Changing an antibody Fv against a Clostridioides difficile HAD hydrolase-like protein

Target sequence: MKTYKFIFFDADDTLFDFKKSESHAFKKLLSEFDLEFNFENYIESYRNISDKLWLDLEKNIITLNELKLLRFELFANKISLDVDSETLSKMYLNFLGECTFLITGAIDILPYLKKKYTIAIITNGISAVQKKRLENSRSQKV

Starting Fv: VH: EVQLVESGGGLVQPGKSLKLSCEASGFTFRYYAMHWVRQAPGRGLESVAYISSDGSDIKYADAVKGRFTVSRDNAKNLLFLQMNILKSEDTAMYYCARGFAVLNYWGQGTMVTVSS VL: DIQMTQSPSSLPASLGDRVTINCQASQDKKIIVNWYQQKPGKAPKLLIYYTDILKDGVPSRFSGSGSGRDSSFTISSLESEDIGSYYCQQINYRPLTFGPGTKLEIK

Predicted starting complex, target first:
């Protein structure tokens, strides 16, 4: 990442509607355990936990792999859900990966920026999104 | 209710082997990571081993690496600790505990005494 | 493996005292910790996880905090049932490691 002409995008807030994707994935996760009825309270609790863990990741206190498991371990403990964090994490990430809620303006500007710069996606999210960016750059240009 | 029951402890001579078991009930065992933690008499807690829910990720404390092996049988709800080349300093109460990083359920322990 | 220290190793205190137990990583590593209480002859009991989150059913007189290599555990007003040993455990480096413990006793 030492090239002179890079532009970096935050995929969570710039290219994708992160809150729509998060809400969709989390709602599907809750429905697997018949907990969707209390979505608003559960999503609030999850977001409070998730926000704290992302701050700790930014401070290099935890790793991304740890964050993926800890957010669901802490959430499950908080709401007394007897499901392990590895299972919850895998389910959530699968549902999240099915979501492509793009922010409307990003589609219009990407072809222009691609002509002038090497485009990379930086995310606070899972490294699999960065791999998909490299493999699917044509779809993200549109 | 979550229950963890350790067994297989006892008196054993230095250099010999012993295999501990932990039987899990009241939860879906194959979904949870597990730990072995030990406590020498009058001493503090010491991590021994970690095993992920599907057994694909295993970690050992330096003091037991190369001598102890953790394993699990998810079909039978059993966690194991194979202890080889036992030393007097391995004398301890051995607990199994459930969780990735938050160990909120513990067994009652099984005592291992290594003495000639 | 990350070595942890705790201070004090033994803490005599009177009922109603505010007590504080400290925990530190031996290396220049930022830590996140859990805190456990252990009564004689019993398995450890989780009190606080992720530095400052109180487990459900644990009295509010217990609290935790942390910054960098350091974490602390506080009982705001000691009660007789709080006697026992207290252990910190760091949770962000594998394998997880415990502090050596602090024995809390009534004077």
């Amino acid at each position: 990442m030492k090239t002179y002409k890079f532009i970096f995008f935050d995929a969570d807030d710039t290219l994708f509607d992160f809150k729509k994707s998060e809400s969709h994935a989390f709602k599907k996760l809750l429905s697997e355990f018949d907990l969707e009825f209390n979505f608003e309270n559960y999503i609030e609790s999850y977001r409070n936990i998730s926000d704290k863990l992302w701050l700790d990741l930014e401070k290099n206190i935890i790793t991304l792999n740890e964050l993926k498991l800890l957010r669901f371990e802490l959430f499950a403990n908080k709401i007394s859900l007897d499901v392990d964090s590895e299972t919850l994490s895998k389910m959530y990430l699968n549902f999240l990966g099915e979501c492509t809620f793009l922010i409307t303006g990003a589609i219009d500007i990407l072809p222009y920026l691609k002509k002038k710069y090497t485009i990379a996606i930086i995310t606070n999210g899972i490294s699999a999104v960065q791999k998909k960016r490299l493999e699917n750059s044509r779809s993200q240009k549109v | 209710e979550v229950q963890l029951v350790e067994s297989g402890g006892g008196l054993v001579q230095p250099g010999k082997s012993l295999k501990l078991s932990c039987e899990a009930s009241g939860f879906t065992f194959r979904y949870y990571a597990m730990h072995w933690v030990r406590q020498a008499p009058g001493r503090g807690l010491e991590s021994v081993a970690y095993i992920s829910s599907d057994g694909s990720d295993i970690k050992y404390a330096d003091a037991v690496k190369g001598r102890f092996t953790v394993s699990r049988d998810n079909a039978k709800n059993l966690l194991f600790l194979q202890m080889n080349i036992l030393k007097s300093e391995d004398t301890a109460m051995y607990y199994c505990a459930r969780g990735f990083a938050v160990l909120n359920y513990w067994g009652q322990g099984t005592m291992v005494t290594v003495s000639s | 493996d990350i070595q942890m220290t705790q201070s004090p190793s033994s803490l005599p205190a009177s009922l109603g005292d505010r007590v504080t137990i400290n925990c530190q990583a031996s290396q220049d590593k930022k830590i996140i910790v859990n805190w456990y209480q252990q009564k004689p002859g019993k398995a450890p009991k989780l009190l606080i996880y992720y530095t400052d989150i109180l487990k459900d059913g644990v009295p509010s007189r217990f609290s935790g905090s942390g910054s960098g290599r350091d974490s602390s555990f506080t009982i705001s007003s000691l009660e007789s049932e709080d006697i026992g040993s207290y252990y910190c455990q760091q949770i962000n480096y594998r394998p997880l490691t415990f502090g050596p413990g602090t024995k809390l006793e009534i004077k």

The site on this HAD hydrolase-like protein combined hydrophobic helical residues, including Leu69, Leu70 and Leu74, with charged neighbors such as Lys52, Asp56 and Glu73. An adjoining loop carried Asp82, Val83 and Asp84. All structures and binding effects described here came from computation, and none was measured in an experiment.

Antibody residues carry the prefix H: (heavy) or L: (light), target residues have no prefix, and numbering is sequential along each chain. Each variant was built on, and compared with, the best design so far, called the parent.

1. H:Y32H + H:V102N was predicted to be harmless, with no real gain, so the starting design stayed the parent. In CDR-H1, histidine lay against Val83 and Asp84 as tyrosine had. In CDR-H3, asparagine still touched Glu73 and hydrogen-bonded to it through the backbone, which requires no particular side chain. H:Tyr31 lost contact with Asp84, and H:Phe100 lost its backbone bond to Glu73, at no evident net cost.

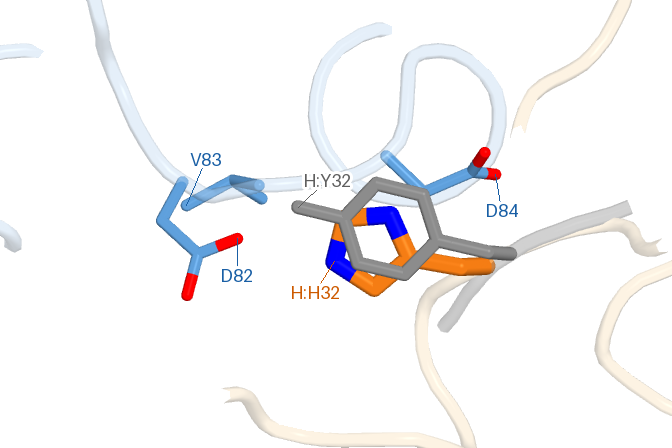
H:Y32H beside Asp82, Val83 and Asp84, with the old side chain gray, the new one orange and target residues blue. The close-ups each come from a single predicted structure, whose polar contacts are dashed; the discussion ignores those that don't recur across predictions.

2. H:S53L left predicted affinity about the same and was not kept. This CDR-H2 serine had hydrogen-bonded to Glu86, whereas leucine simply rested against it. Either the bond was worth little or the new packing made up for it.

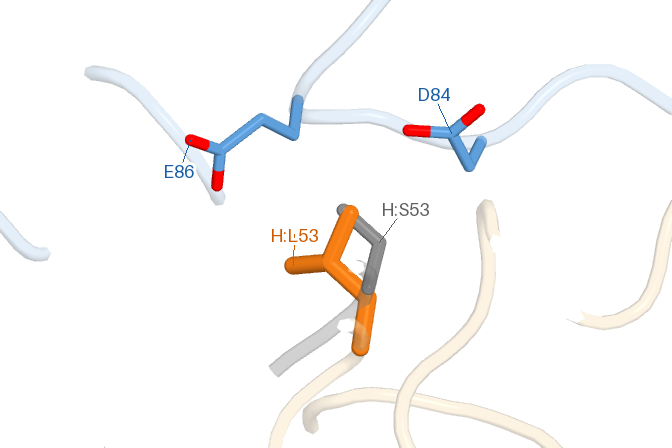
H:S53L with Asp84 and Glu86.

3. H:A101R was predicted to be helpful, and this variant became the parent. Alanine in CDR-H3 had offered only a backbone hydrogen bond to Glu73. Arginine preserved it, lay along Glu66 and Leu70, and formed a salt bridge with Glu66. Its long aliphatic stem and positive tip probably suited a surface where a leucine sat beside an acid.

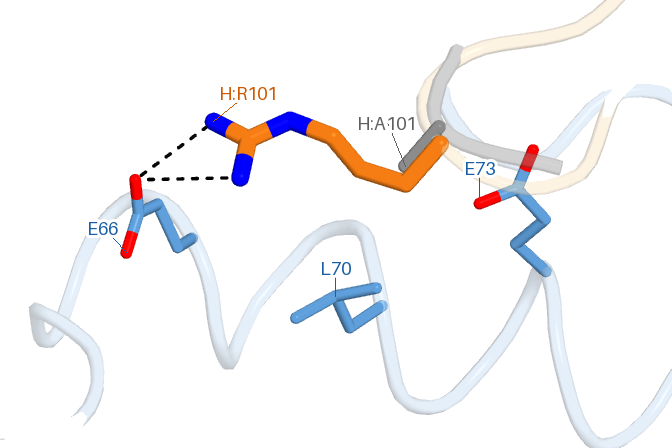
H:A101R with Glu66, Leu70 and Glu73.

4. H:F100E lowered predicted affinity and was discarded. Glutamate held the CDR-H3 backbone bond to Glu73 and leaned on that residue, but gave up the ring's packing against Leu69 and Leu70. Uncovering leucines while bringing negative charges together was a likely cause. Hydrogen bonds from H:Tyr32 to the Asp84 backbone, H:Ser53 to Glu86 and L:Asp56 to Ser80 also disappeared.

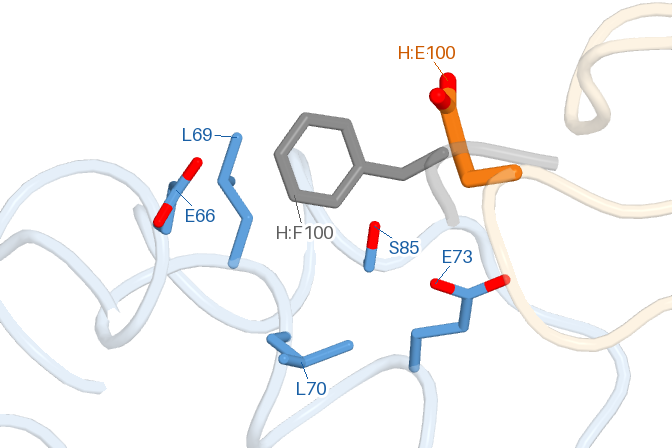
H:F100E with Glu66, Leu69, Leu70 and Glu73.

5. H:R101Y was predicted to be harmful, so arginine stayed. Tyrosine still touched Glu66 and Leu70 and kept the backbone bond to Glu73, but could not form the salt bridge. Nearby, Leu70 lost contact with H:Phe100 and gained it with L:Tyr50. The comparison suggested that arginine's charge mattered beyond its bulk.

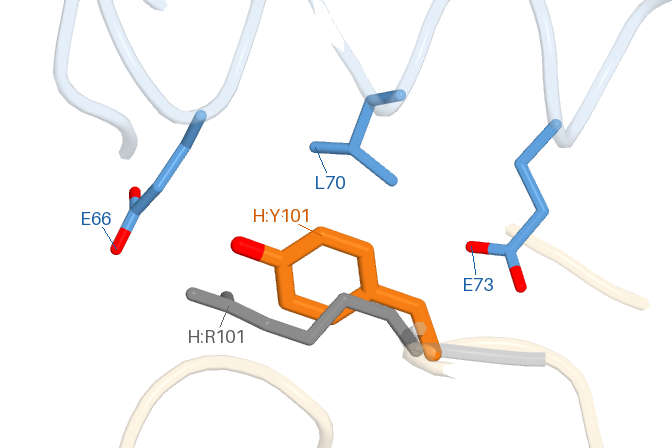
H:R101Y with Glu66, Leu70 and Glu73.

6. H:R101N + L:I53Q gave far lower predicted affinity and was dropped. The antibody could not be placed reliably on the target, leaving the new contacts unknown. Short, neutral asparagine could not have reproduced the salt bridge to Glu66, while glutamine added polarity in CDR-L2, where isoleucine had only grazed Lys52 and Leu74. Neither change could be blamed alone.

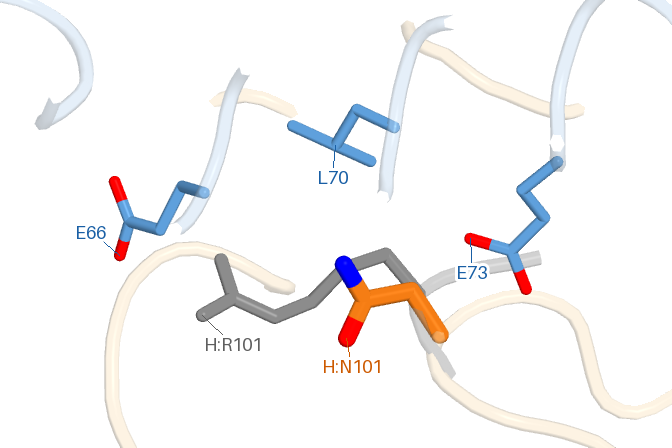
H:R101N with Glu66, Leu70 and Glu73.

7. L:Y50F was predicted to be very harmful, and the parent stood. This CDR-L2 tyrosine had nestled among Lys52, Leu53, Asp56 and Leu74 and hydrogen-bonded to Asp56. The variant yielded no dependable binding geometry. Because phenylalanine lacks only the hydroxyl, the bond to Asp56 was probably an important anchor.

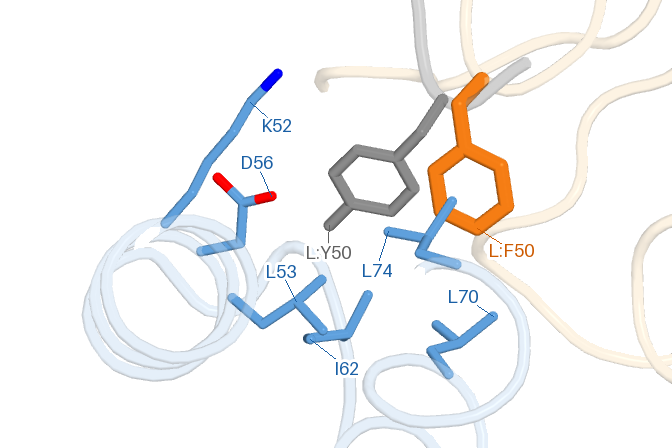
L:Y50F with Lys52, Leu53, Asp56 and Leu74.

8. With L:Y49W, predicted affinity was much lower, and the change was rejected. Although a framework residue, the tyrosine had pressed against Leu74 and Asn77 and hydrogen-bonded to the backbone of Leu74 and Lys78. The new complex was too uncertain to interpret. Tryptophan may have been too large, or unable to replace the hydroxyl's bonds with its differently placed donor.

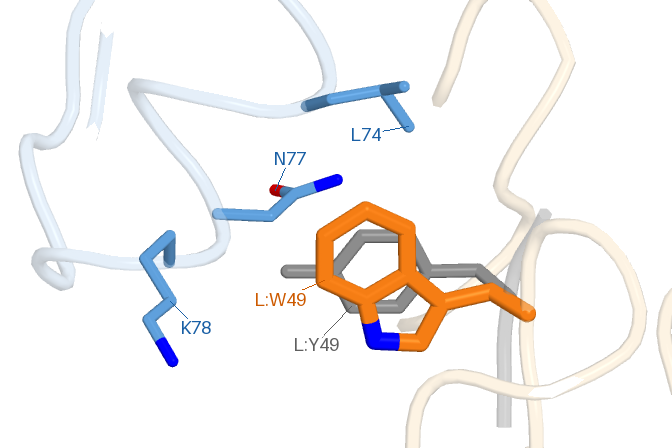
L:Y49W with Leu74, Asn77 and Lys78.

9. L:I53F gave higher predicted affinity and was carried forward. Where isoleucine had scarcely reached Lys52 and Leu74, phenylalanine settled against both and extended to Ile49. The larger ring apparently filled unused space, covering hydrophobic side chains and perhaps the lysine's aliphatic stem.

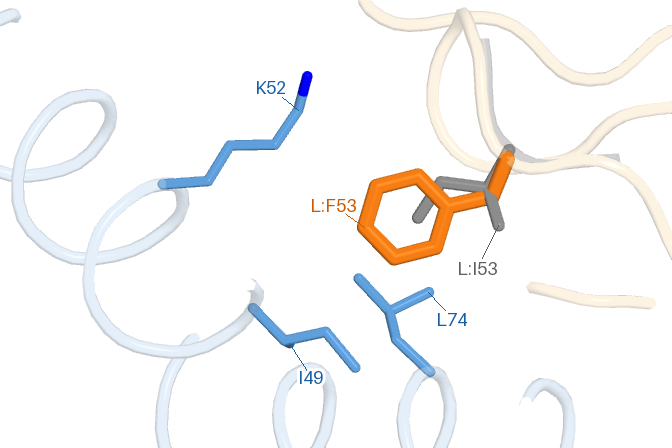
L:I53F with Ile49, Lys52 and Leu74.

10. H:Y32R + L:F53H was predicted to be strongly harmful and was set aside. H:Tyr32 had lain against Val83 and Asp84, hydrogen-bonding to the Asp82 side chain and the backbone from Asp82 to Asp84. L:Phe53 had covered Ile49, Lys52 and Leu74. No trustworthy arrangement emerged for the variant. Arginine may have fitted the acidic loop poorly despite its charge, or histidine may have been too polar for its patch, but the effects could not be separated.

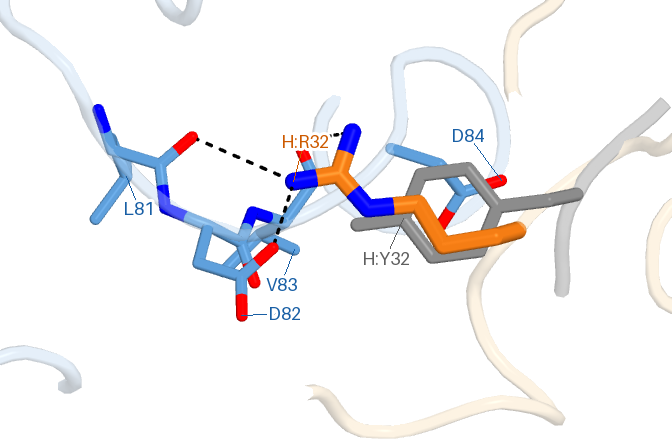
H:Y32R with Leu81, Asp82, Val83 and Asp84.

11. H:R98P sharply lowered predicted affinity and was not adopted. Arginine at the base of CDR-H3 had formed a salt bridge with Asp82, whereas proline made no lasting target contact. A new contact between H:Tyr31 and Thr87 did not compensate. Losing the charge pair probably mattered, and proline's restricted backbone may also have disturbed the loop.

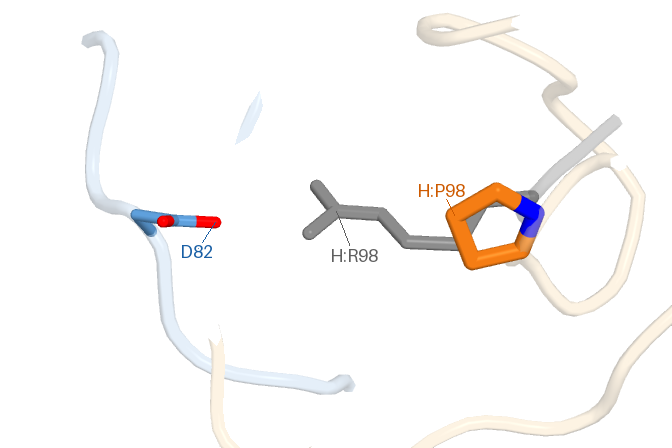
H:R98P with Asp82.

12. H:F100W was predicted to be harmless but no better, so phenylalanine remained. Tryptophan retained the packing against Leu69, Leu70 and Glu73 and the backbone bond to Glu73, and also reached Glu66. However, H:Arg101 stopped packing against Glu66 and H:Ser53 lost its bond to Glu86, so gains and losses may have canceled.

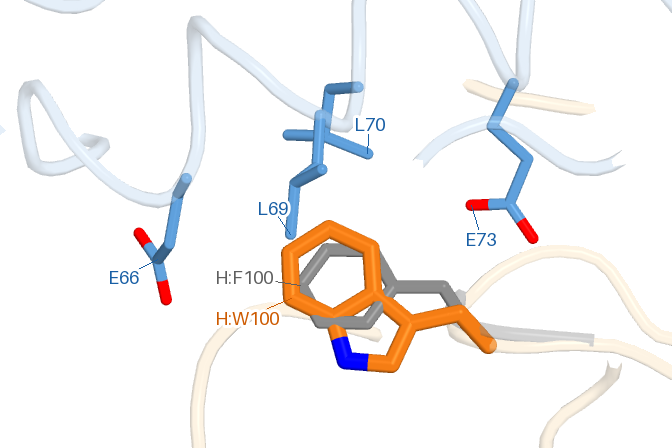
H:F100W with Glu66, Leu69, Leu70 and Glu73.

13. For L:D52I, predicted affinity was far lower, and aspartate was retained. It had paired with Lys52 in a salt bridge from CDR-L2, while the isoleucine variant could not be positioned with confidence. A hydrophobic side chain presumably left the lysine without its partner. Even on this largely acidic site, a well-placed negative charge appeared valuable.

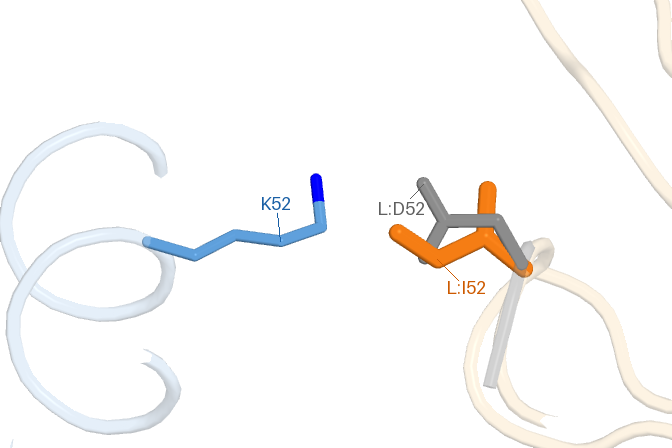
L:D52I with Lys52.

14. H:Y31K + H:A33P was predicted to be very helpful, and both CDR-H1 changes entered the parent. Lysine rested against Asp84 as tyrosine had, and neither alanine nor proline steadily touched the target. H:Tyr32 lost its bond to the Val83 backbone. These contacts did not explain the gain. Lysine may have complemented the acidic loop, and proline may have stiffened CDR-H1, but neither was tested alone.

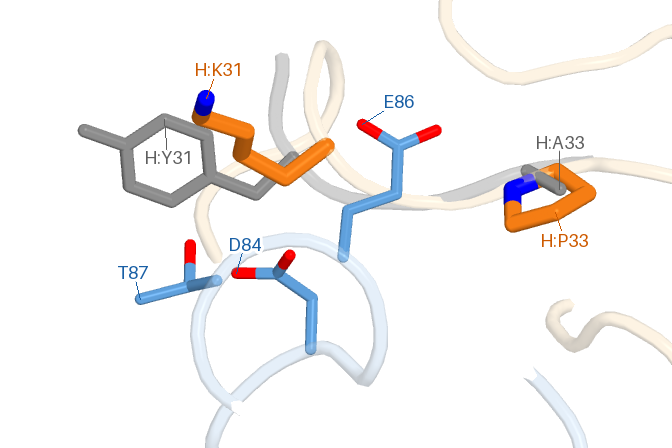
H:Y31K + H:A33P with Asp84, Glu86 and Thr87.

15. H:G55S + L:L96F was predicted to be harmful and was left behind. Neither position, in CDR-H2 and CDR-L3 respectively, made a persistent target contact before or after. Yet H:Phe100 lost its packing against Glu66, Leu69 and Leu70, while H:Val102 gained contact with Asn77. One or both changes may have shifted CDR-H3 indirectly.

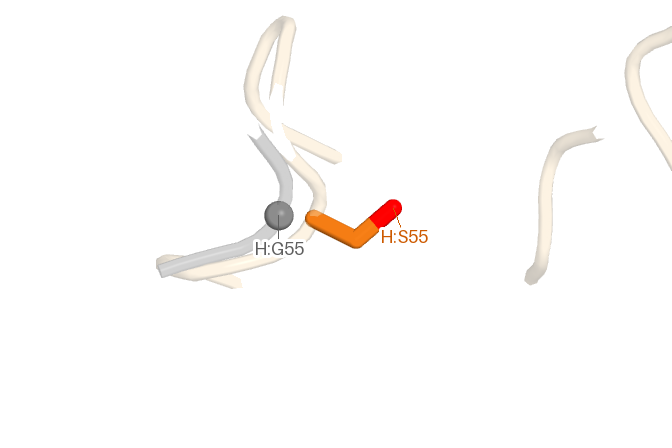
H:G55S, with no target residue near enough to be drawn.

16. H:F100W, now on the parent carrying H:Lys31 and H:Pro33, left predicted affinity essentially unchanged and was not kept. Both rings covered Glu66, Leu69 and Leu70, with the backbone bond to Glu73 intact. H:Tyr32 regained its bond to the Val83 backbone and L:Tyr50 gained packing against Asp56, but H:Ser53 again lost its bond to Glu86 and H:Arg101 its packing against Glu66. The larger ring seemed only to redistribute contacts.

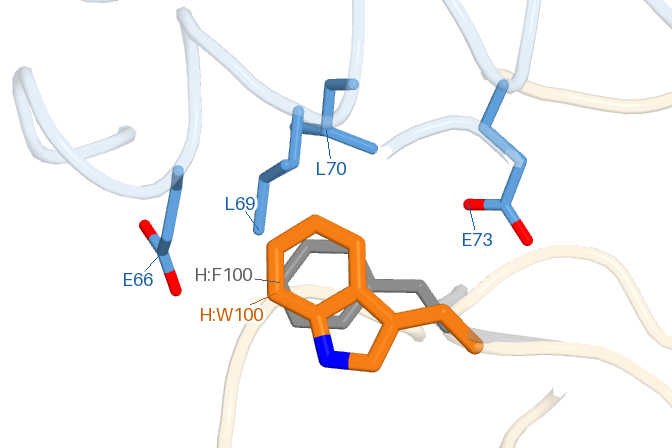
H:F100W beside Glu66, Leu69, Leu70 and Glu73.

The best design was variant 14, which carried H:Y31K + H:A33P + H:A101R + L:I53F. Its predicted affinity was far higher than that of the starting Fv, and its interface was modelled with confidence.

Final Fv: VH: EVQLVESGGGLVQPGKSLKLSCEASGFTFRKYPMHWVRQAPGRGLESVAYISSDGSDIKYADAVKGRFTVSRDNAKNLLFLQMNILKSEDTAMYYCARGFRVLNYWGQGTMVTVSS VL: DIQMTQSPSSLPASLGDRVTINCQASQDKKIIVNWYQQKPGKAPKLLIYYTDFLKDGVPSRFSGSGSGRDSSFTISSLESEDIGSYYCQQINYRPLTFGPGTKLEIK

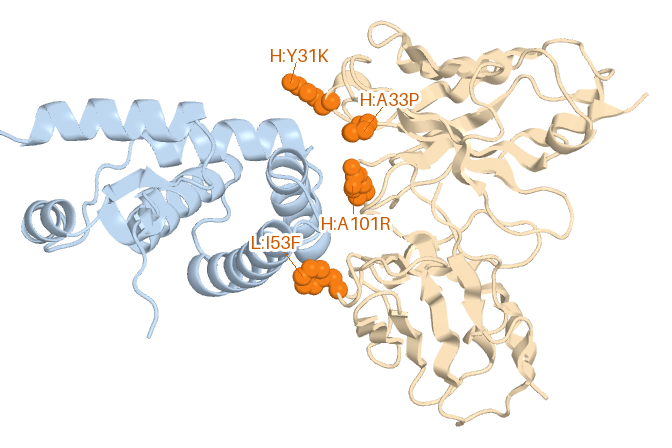
The whole final complex, with the target pale blue, the binder pale orange and side chains that differ from the start as orange spheres.

In the heavy chain, the predictions favored positive side chains facing the target's acids, with H:Arg98 at Asp82 and H:Arg101 at Glu66. They favored an aromatic ring at H:100 over Leu69 and Leu70, where phenylalanine and tryptophan did about equally well, while the CDR-H3 backbone held Glu73. H:Lys31 and H:Pro33 were favored as a pair. In the light chain, they favored tyrosines at L:49 and L:50 that both packed and hydrogen-bonded, an acid at L:52 opposite Lys52, and phenylalanine at L:53 against Ile49 and Leu74.

The predictions tolerated leucine at H:53, and histidine at H:32 together with asparagine at H:102. They disfavored removing the salt bridges, placing an acid at H:100, and even the conservative-looking changes L:Y49W and L:Y50F. They also disfavored the pairs H:R101N + L:I53Q, H:Y32R + L:F53H and H:G55S + L:L96F, although the last involved no residue in steady contact with the target.